Substitutions in a nanobody directed at a plant TIR domain

The target was a TIR domain-containing protein from rosids.

Target sequence: MEAIKDSAATIAVISRRYADSRWCLEELARVVEYRKLLLPVFYQVDPSHVRKQKGPFEQDFLNLEERFGVEKVARWRRAMEKAGGISGWDSRIWE

Starting nanobody (both chains numbered sequentially): QVQLQESGGGLVQAGGSLRLSCAASGRTSSILVMGWFRQAPGKEREFVAAISWSDGSPKYVDSVKGRFTISRDNSKNTVYLEMNSLKPEDTAVYYCGAVPPGASYSVHLSDGFYWGQGTQVTVSS

Modelled complex:
């Protein structure tokens, strides 16, 4: 978390593996909660799947809820929802 | 590895213009986004502008919209920042940054980015 406090902006590369580690989700949640400028790069994923935690993220979030409980994971879901709603870069059009 | 070299900084009067350049070398095919950040004395480094390496889509911080233009020339592996209507508040060290695709989690200004050494921009009143 030290790095988030030291910057005025965060660029988040959100890929299909983003929810594999709670570390990324914790960092994202803090960026959103601190109201820092967030610029997502949606790397080979659909922003609507990020916003809704569907597609490649669906099973990951179900697994996280089983491990950590729905209340804890709800914070991470809200962060993903906020990130997926930001006008960022969509790498699928770069292909 | 990607290496970044900034140029084009200097001293200019308020209302003036400068053009910054950032030349990338090395494994430049791995860059997703390149951009400019700035740090004034006693302040945190802040985002200025960034551009998609592939399609040229730009993003700007609100305080520079309409005054600054970011562009790229992929044939020269170079990103430019055209700064017009400069104000004393724009005085800072301007850093070029590049974001690779290997970062599958949050990338902060100091983590996961490639950074240049910075170029000083000073706007006098």

All structures and binding outcomes here were predicted by computation, and none was tested experimentally.

Step 1. S106Q and H108M altered CDR3, where S106 hydrogen-bonded to target Y18 and touched E27, and H108 rested against target A3 and I4. Predicted binding was essentially unchanged, so the starting design remained the template. Q106 only grazed target C24 and M108 target I11, suggesting that the original contacts contributed little.

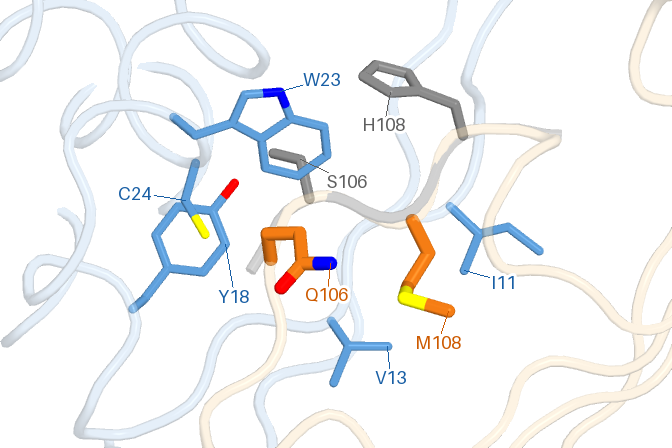
S106Q and H108M near target I11, Y18 and C24, with old side chains gray, new ones orange and target residues blue. Each close-up shows one of several predicted models, with close polar atoms joined by dashes; the description keeps to bonds found in a majority of the models.

Step 2. S54Q and D55Y replaced two CDR2 residues lying against target W94, to which D55 also hydrogen-bonded. The modelled interface was about as good as before, and the template stood. Q54 hardly reached W94, while Y55 hydrogen-bonded to the target backbone from I93 to E95. Bonds to this chain end may be worth little.

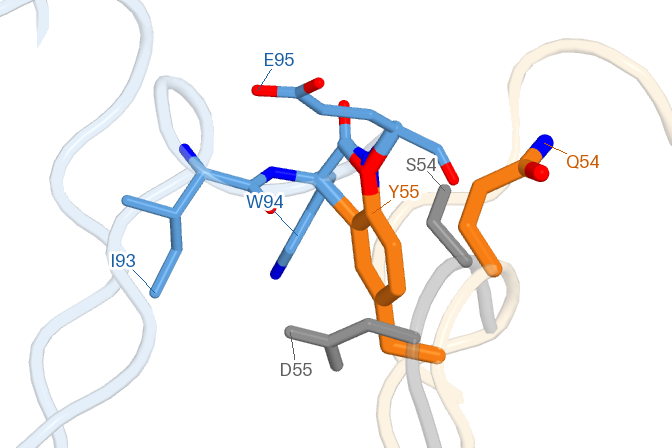
S54Q and D55Y beside target I93, W94 and E95.

Step 3. L32N removed a CDR1 leucine touching target V13, Y43 and W94, and K59L a CDR2 lysine that lay along target G88 and W89 and bonded to the S87 backbone. Predicted binding was sharply reduced, and no reliable complex emerged. Either a polar amide on a hydrophobic patch or the loss of lysine's hydrogen bond could have been responsible.

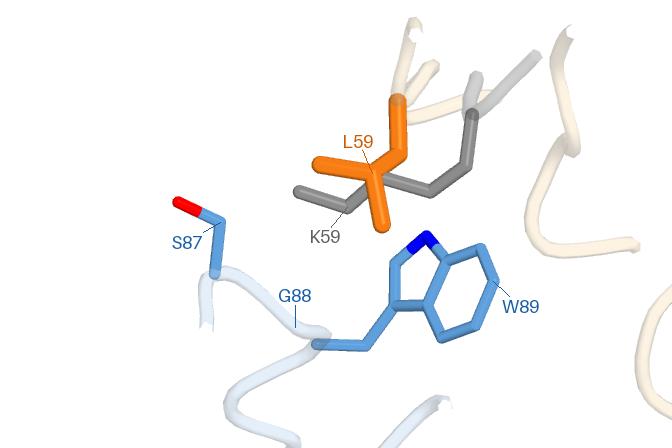
K59L with target S87, G88 and W89.

Step 4. A50N in CDR2 and Y105F in CDR3 changed residues that contacted target W89 and C24, respectively. The modelled interface deteriorated severely, leaving no dependable pose. Asparagine may have been too polar for the space against W89, although the missing tyrosine hydroxyl could also have mattered.

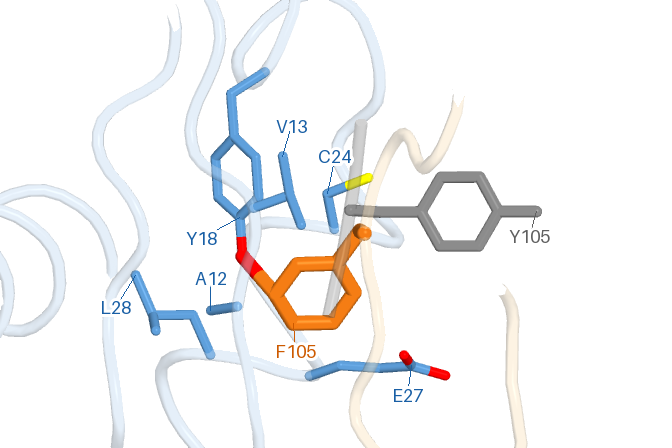
Y105F near target V13, Y18 and C24.

Step 5. S52F and S54L put hydrophobic side chains in place of CDR2 serines that touched target W94, S52 also through a hydrogen bond. Predicted binding held level, and neither was kept. F52 met target V41, W89 and S91, and L54 met S91. Losses elsewhere, including binder P101 against target Y43, perhaps cancelled these gains.

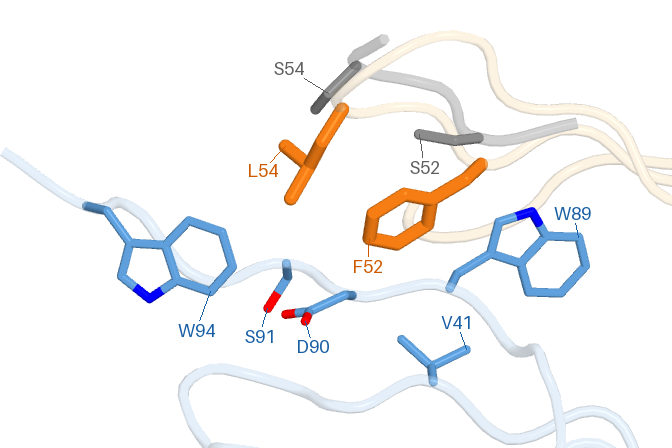
S52F and S54L among target V41, W89, S91 and W94.

Step 6. A103F, S104T and S106Y were made together in CDR3. A103 and S104 had only brushed the target around V13, while S106 bonded to target Y18. The modelled interface improved, and this design became the template. In a shifted pose, F103 paired its backbone with target V13 and lay against Y18 and C24. T104 took over the bond to Y18, and Y106 touched target T10 and hydrogen-bonded to E27. The aromatic rings probably filled space that small residues had left open, though no substitution was tested alone.

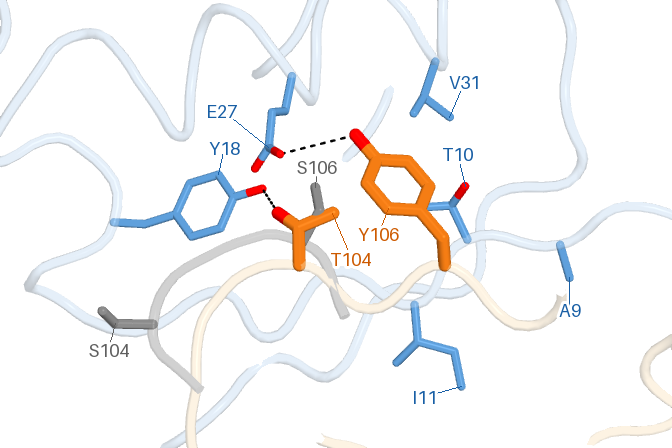
S104T and S106Y with target T10, Y18 and E27, the old binder overlaid on the new pose.

Step 7. S57W enlarged a CDR2 serine at the edge of target W89, and F103M removed the ring lying against target Y18 and C24. The pair was predicted to diminish binding greatly. The binder moved, and although W57 contacted W89, M103 lost the backbone pairing with target V13. A flexible side chain may have anchored CDR3 less well.

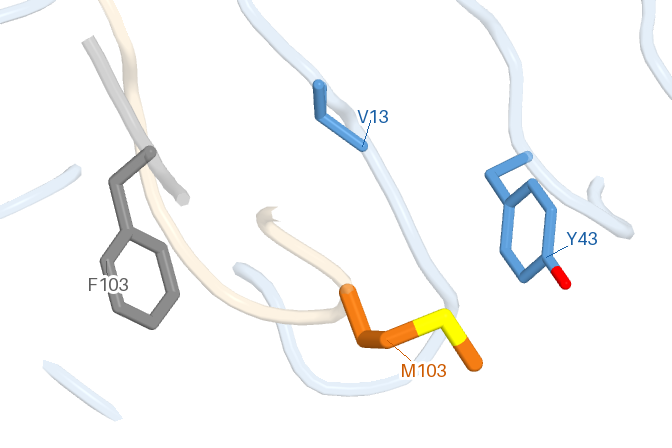
F103M near target V13 and Y43, the old binder overlaid on the new pose.

Step 8. S54D, P58K and K59N all fell in CDR2. S54 skimmed target D90 and S91, P58 skimmed W89, and K59 bonded to target S87 while lying along G88 and W89. Predicted binding dropped steeply, and the complex could not be placed with confidence. Replacing K59 had again accompanied such a loss, but an acid near target D90 or removal of the rigid proline might also explain it.

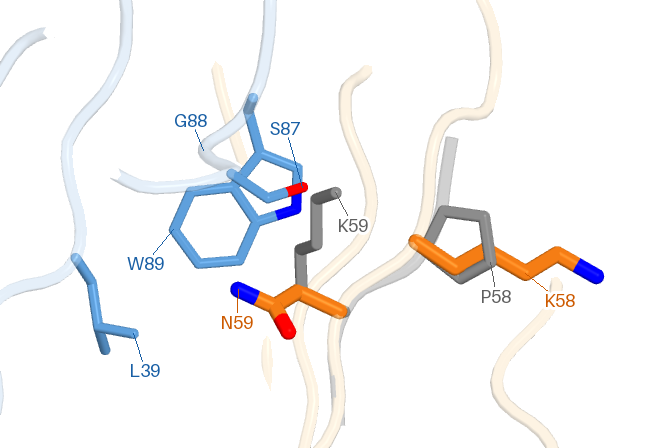
P58K and K59N beside target S87, G88 and W89, the variant overlaid on the earlier pose.

Step 9. F103L and Y105I made two CDR3 aromatics aliphatic; their backbones had paired with target V13 and I11, respectively. The modelled interface deteriorated markedly. The pose shifted and both pairings disappeared, with I105 still against V13 but L103 merely near target S15. Hydrophobicity alone appeared insufficient to hold the loop along this strand.

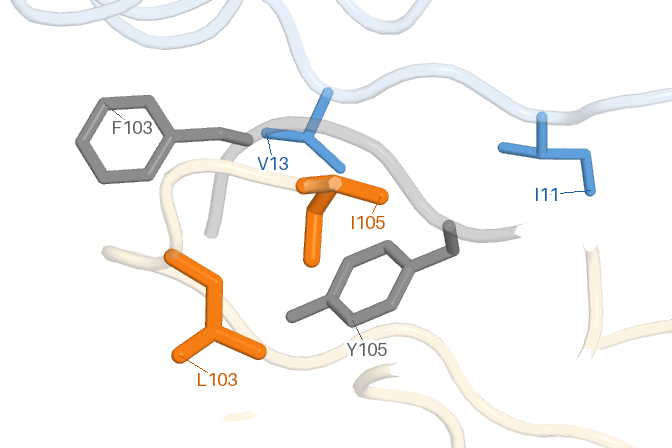
F103L and Y105I with target I11 and V13, the old binder overlaid on the new pose.

Step 10. S52G removed a CDR2 side chain touching target W89, and H108S replaced a CDR3 histidine that no longer made steady contact. Predicted binding was improved, and both entered the template. G52 scarcely met W89 and S108 stayed clear of the target, but binder L32 regained target V13 and W94, and binder D55 bonded to the target D90 backbone. Glycine may have let CDR2 settle closer, although its share of the gain is unknown.

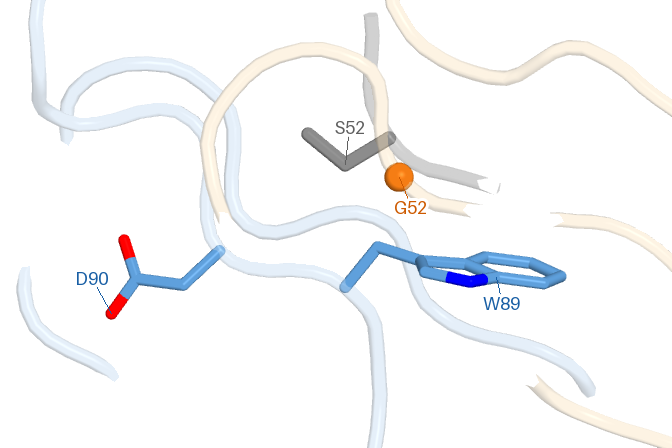
S52G beside target W89 and D90.

Step 11. F103G and Y106S stripped two rings from CDR3, the first lying against target R17, Y18 and C24, the second against target T10 and E27. This was predicted to diminish binding. G103 kept the backbone pairing with target V13, whereas S106 lost the hydrogen bond to E27. The side chains therefore seemed to add something that backbone pairing could not supply.

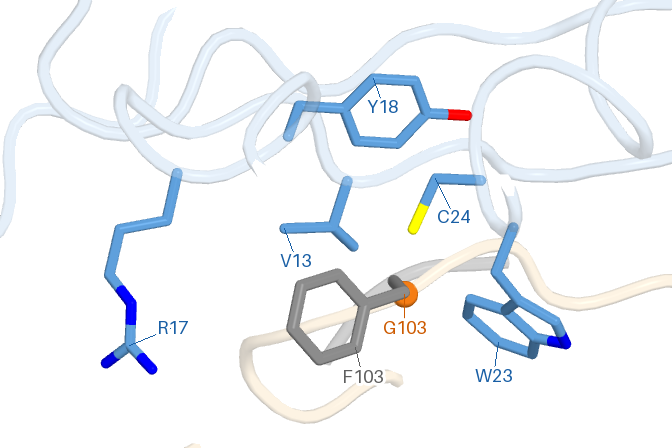
F103G with target V13, R17, Y18 and C24.

Step 12. S29G changed a CDR1 residue with no lasting target contact, and Y105S one that paired with the target I11 backbone and covered V13. The modelled interface deteriorated. G29 remained out of contact, while S105, in a shifted pose, left I11 and only approached target Y18 and C24. Loss of the ring was the likelier cause.

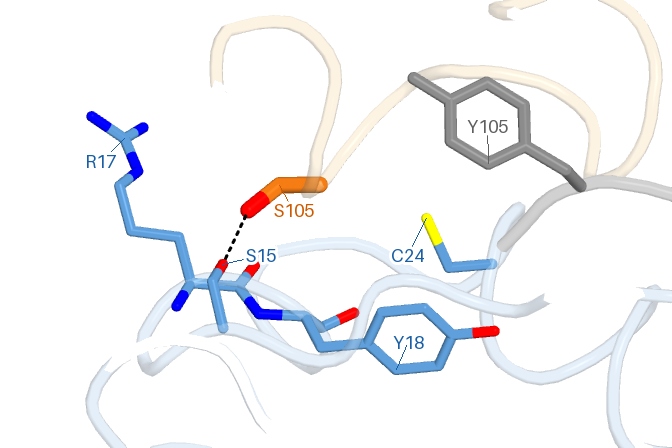
Y105S near target Y18 and C24, the old binder overlaid on the new pose.

Step 13. A50S and S54E altered CDR2 residues resting on target W89 and I93, respectively. Predicted binding was heavily reduced, with no trustworthy pose. Both polar replacements of A50 had now accompanied this result, as had both acids at position 54. Burying a polar group against W89 and repulsion from target D90 were each plausible, but could not be separated.

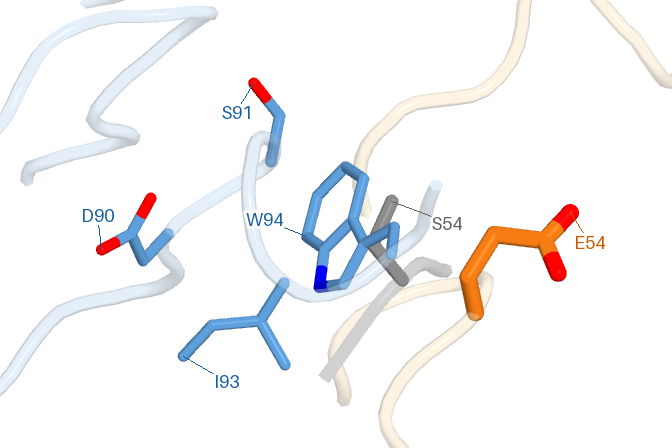
S54E near target D90, S91 and I93.

Step 14. Y105F removed the hydroxyl from the tyrosine over target V13, and Y106A truncated the one bonded to target E27. Predicted binding was reduced. F105 preserved the V13 contact and the pairing with target I11, while A106 no longer reached E27, which pointed to position 106 as the main loss.

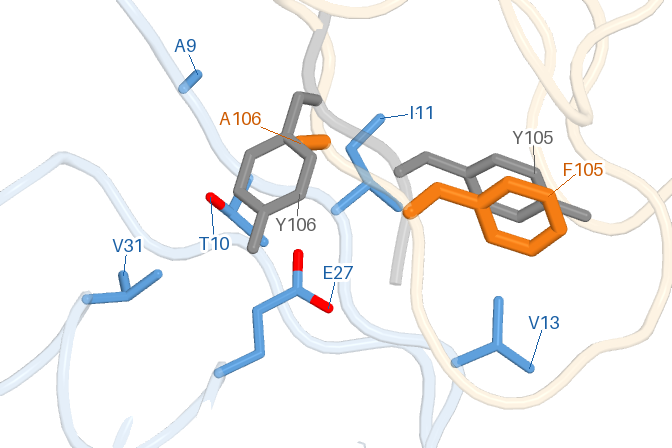
Y105F and Y106A with target T10, I11, V13 and E27.

Step 15. S110G and F113L lay late in CDR3, where S110 had no regular target contact and F113 leaned on target I11. The pair was predicted to boost binding and was carried into the template. Neither new residue touched the target consistently, so the contacts did not explain the gain; an easier loop conformation is one possibility.

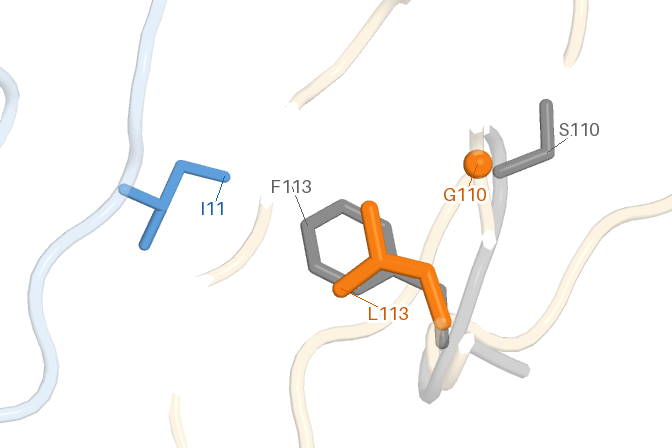
S110G and F113L with target I11.

Step 16. S57A, T104V and Y105A affected a backbone bond partner of target W89, a threonine bonded to target Y18, and the ring over target V13. The modelled interface deteriorated substantially. A57 and A105 retained their backbone bonds, but V104 lacked a hydroxyl for Y18 and A105 no longer covered V13. These side-chain losses probably accounted for the decline.

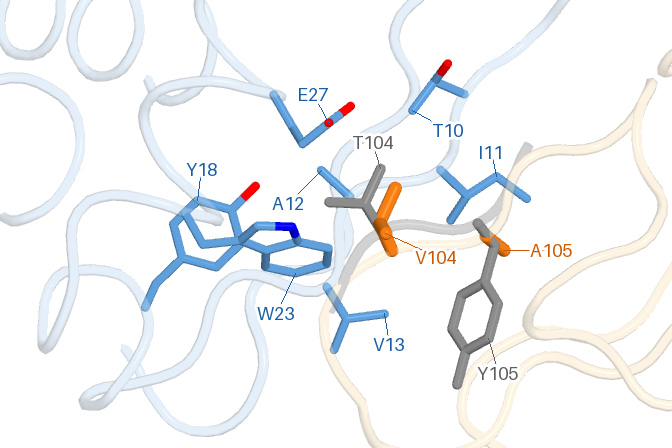
T104V and Y105A among target I11, V13 and Y18.

Step 17. G52H added a side chain at the margin of target W89, and Y106F modified the tyrosine that touched target I4 and T10 and bonded to E27. Predicted binding fell considerably. F106 still met T10 and E27 but could not donate a hydrogen bond. H52 contacted target W89 and S91, while binder D55 lost target D90. Either the missing hydroxyl or a displaced CDR2 may have been at fault.

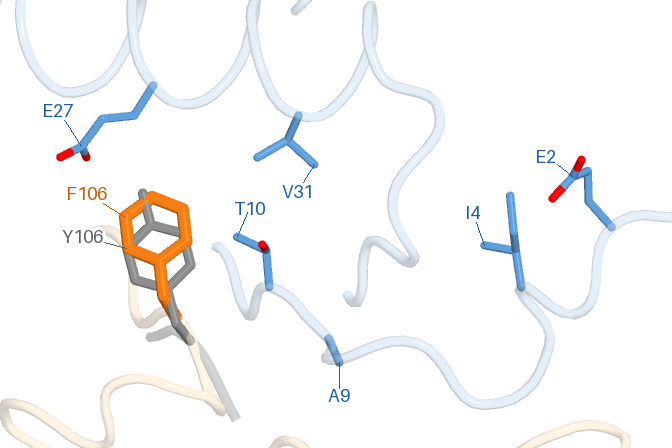
Y106F with target I4, T10 and E27.

Step 18. G52L, F103Y and Y106L replaced the glycine near target W89, the ring against target R17, Y18 and C24, and the tyrosine bonded to target E27. Together they were predicted to diminish binding strongly. The pose shifted, with L52 against W89 and L106 reaching target A12, L28 and V31, but Y103 retained only a faint contact with target V13. The new hydrophobic contacts apparently did not offset the lost hydrogen bonds to E27, V13 and D90 of the target.

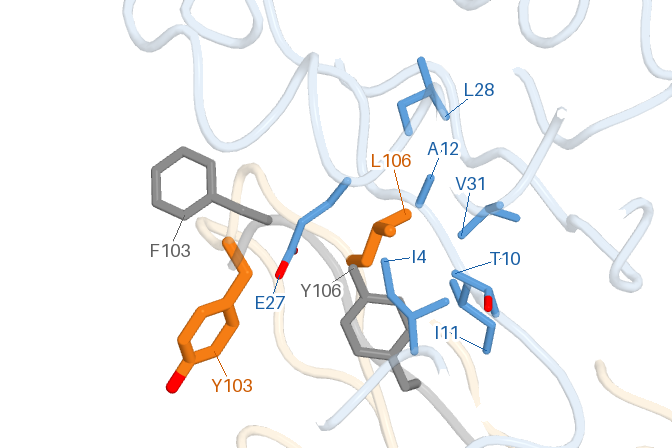
F103Y and Y106L near target A12, E27, L28 and V31, the old binder overlaid on the new pose.

The best design was that of step 15, carrying S52G, A103F, S104T, S106Y, H108S, S110G and F113L. Its modelled interface was confidently placed and greatly improved over the start.

Final sequence: QVQLQESGGGLVQAGGSLRLSCAASGRTSSILVMGWFRQAPGKEREFVAAIGWSDGSPKYVDSVKGRFTISRDNSKNTVYLEMNSLKPEDTAVYYCGAVPPGFTYYVSLGDGLYWGQGTQVTVSS

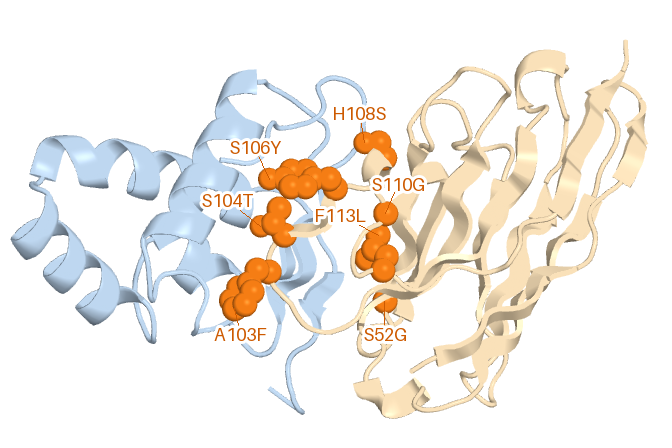
The final complex, with the target pale blue, the binder pale orange and substituted side chains as orange spheres.

Overall, the predictions favored a CDR3 whose backbone at 103, 105 and 107 paired with target V13, I11 and A9. They favored phenylalanine at 103 against target R17, Y18 and C24, a hydroxyl at 104 for Y18, an aromatic ring at 105 over V13, and tyrosine at 106 to bond with target E27. On the neighbouring hydrophobic surface, binder L32 and V33 covered target V41, while binder V33, F47, A50 and K59 surrounded target W89, with the lysine also bonding to S87.

Bulk at binder position 52 was tolerated in the starting pose, but glycine was preferred once CDR3 had changed. The predictions argued against polar residues at 32 or 50, acids at 54, and replacing K59, F103 or Y106. Because substitutions were always combined, each of these preferences remains an inference.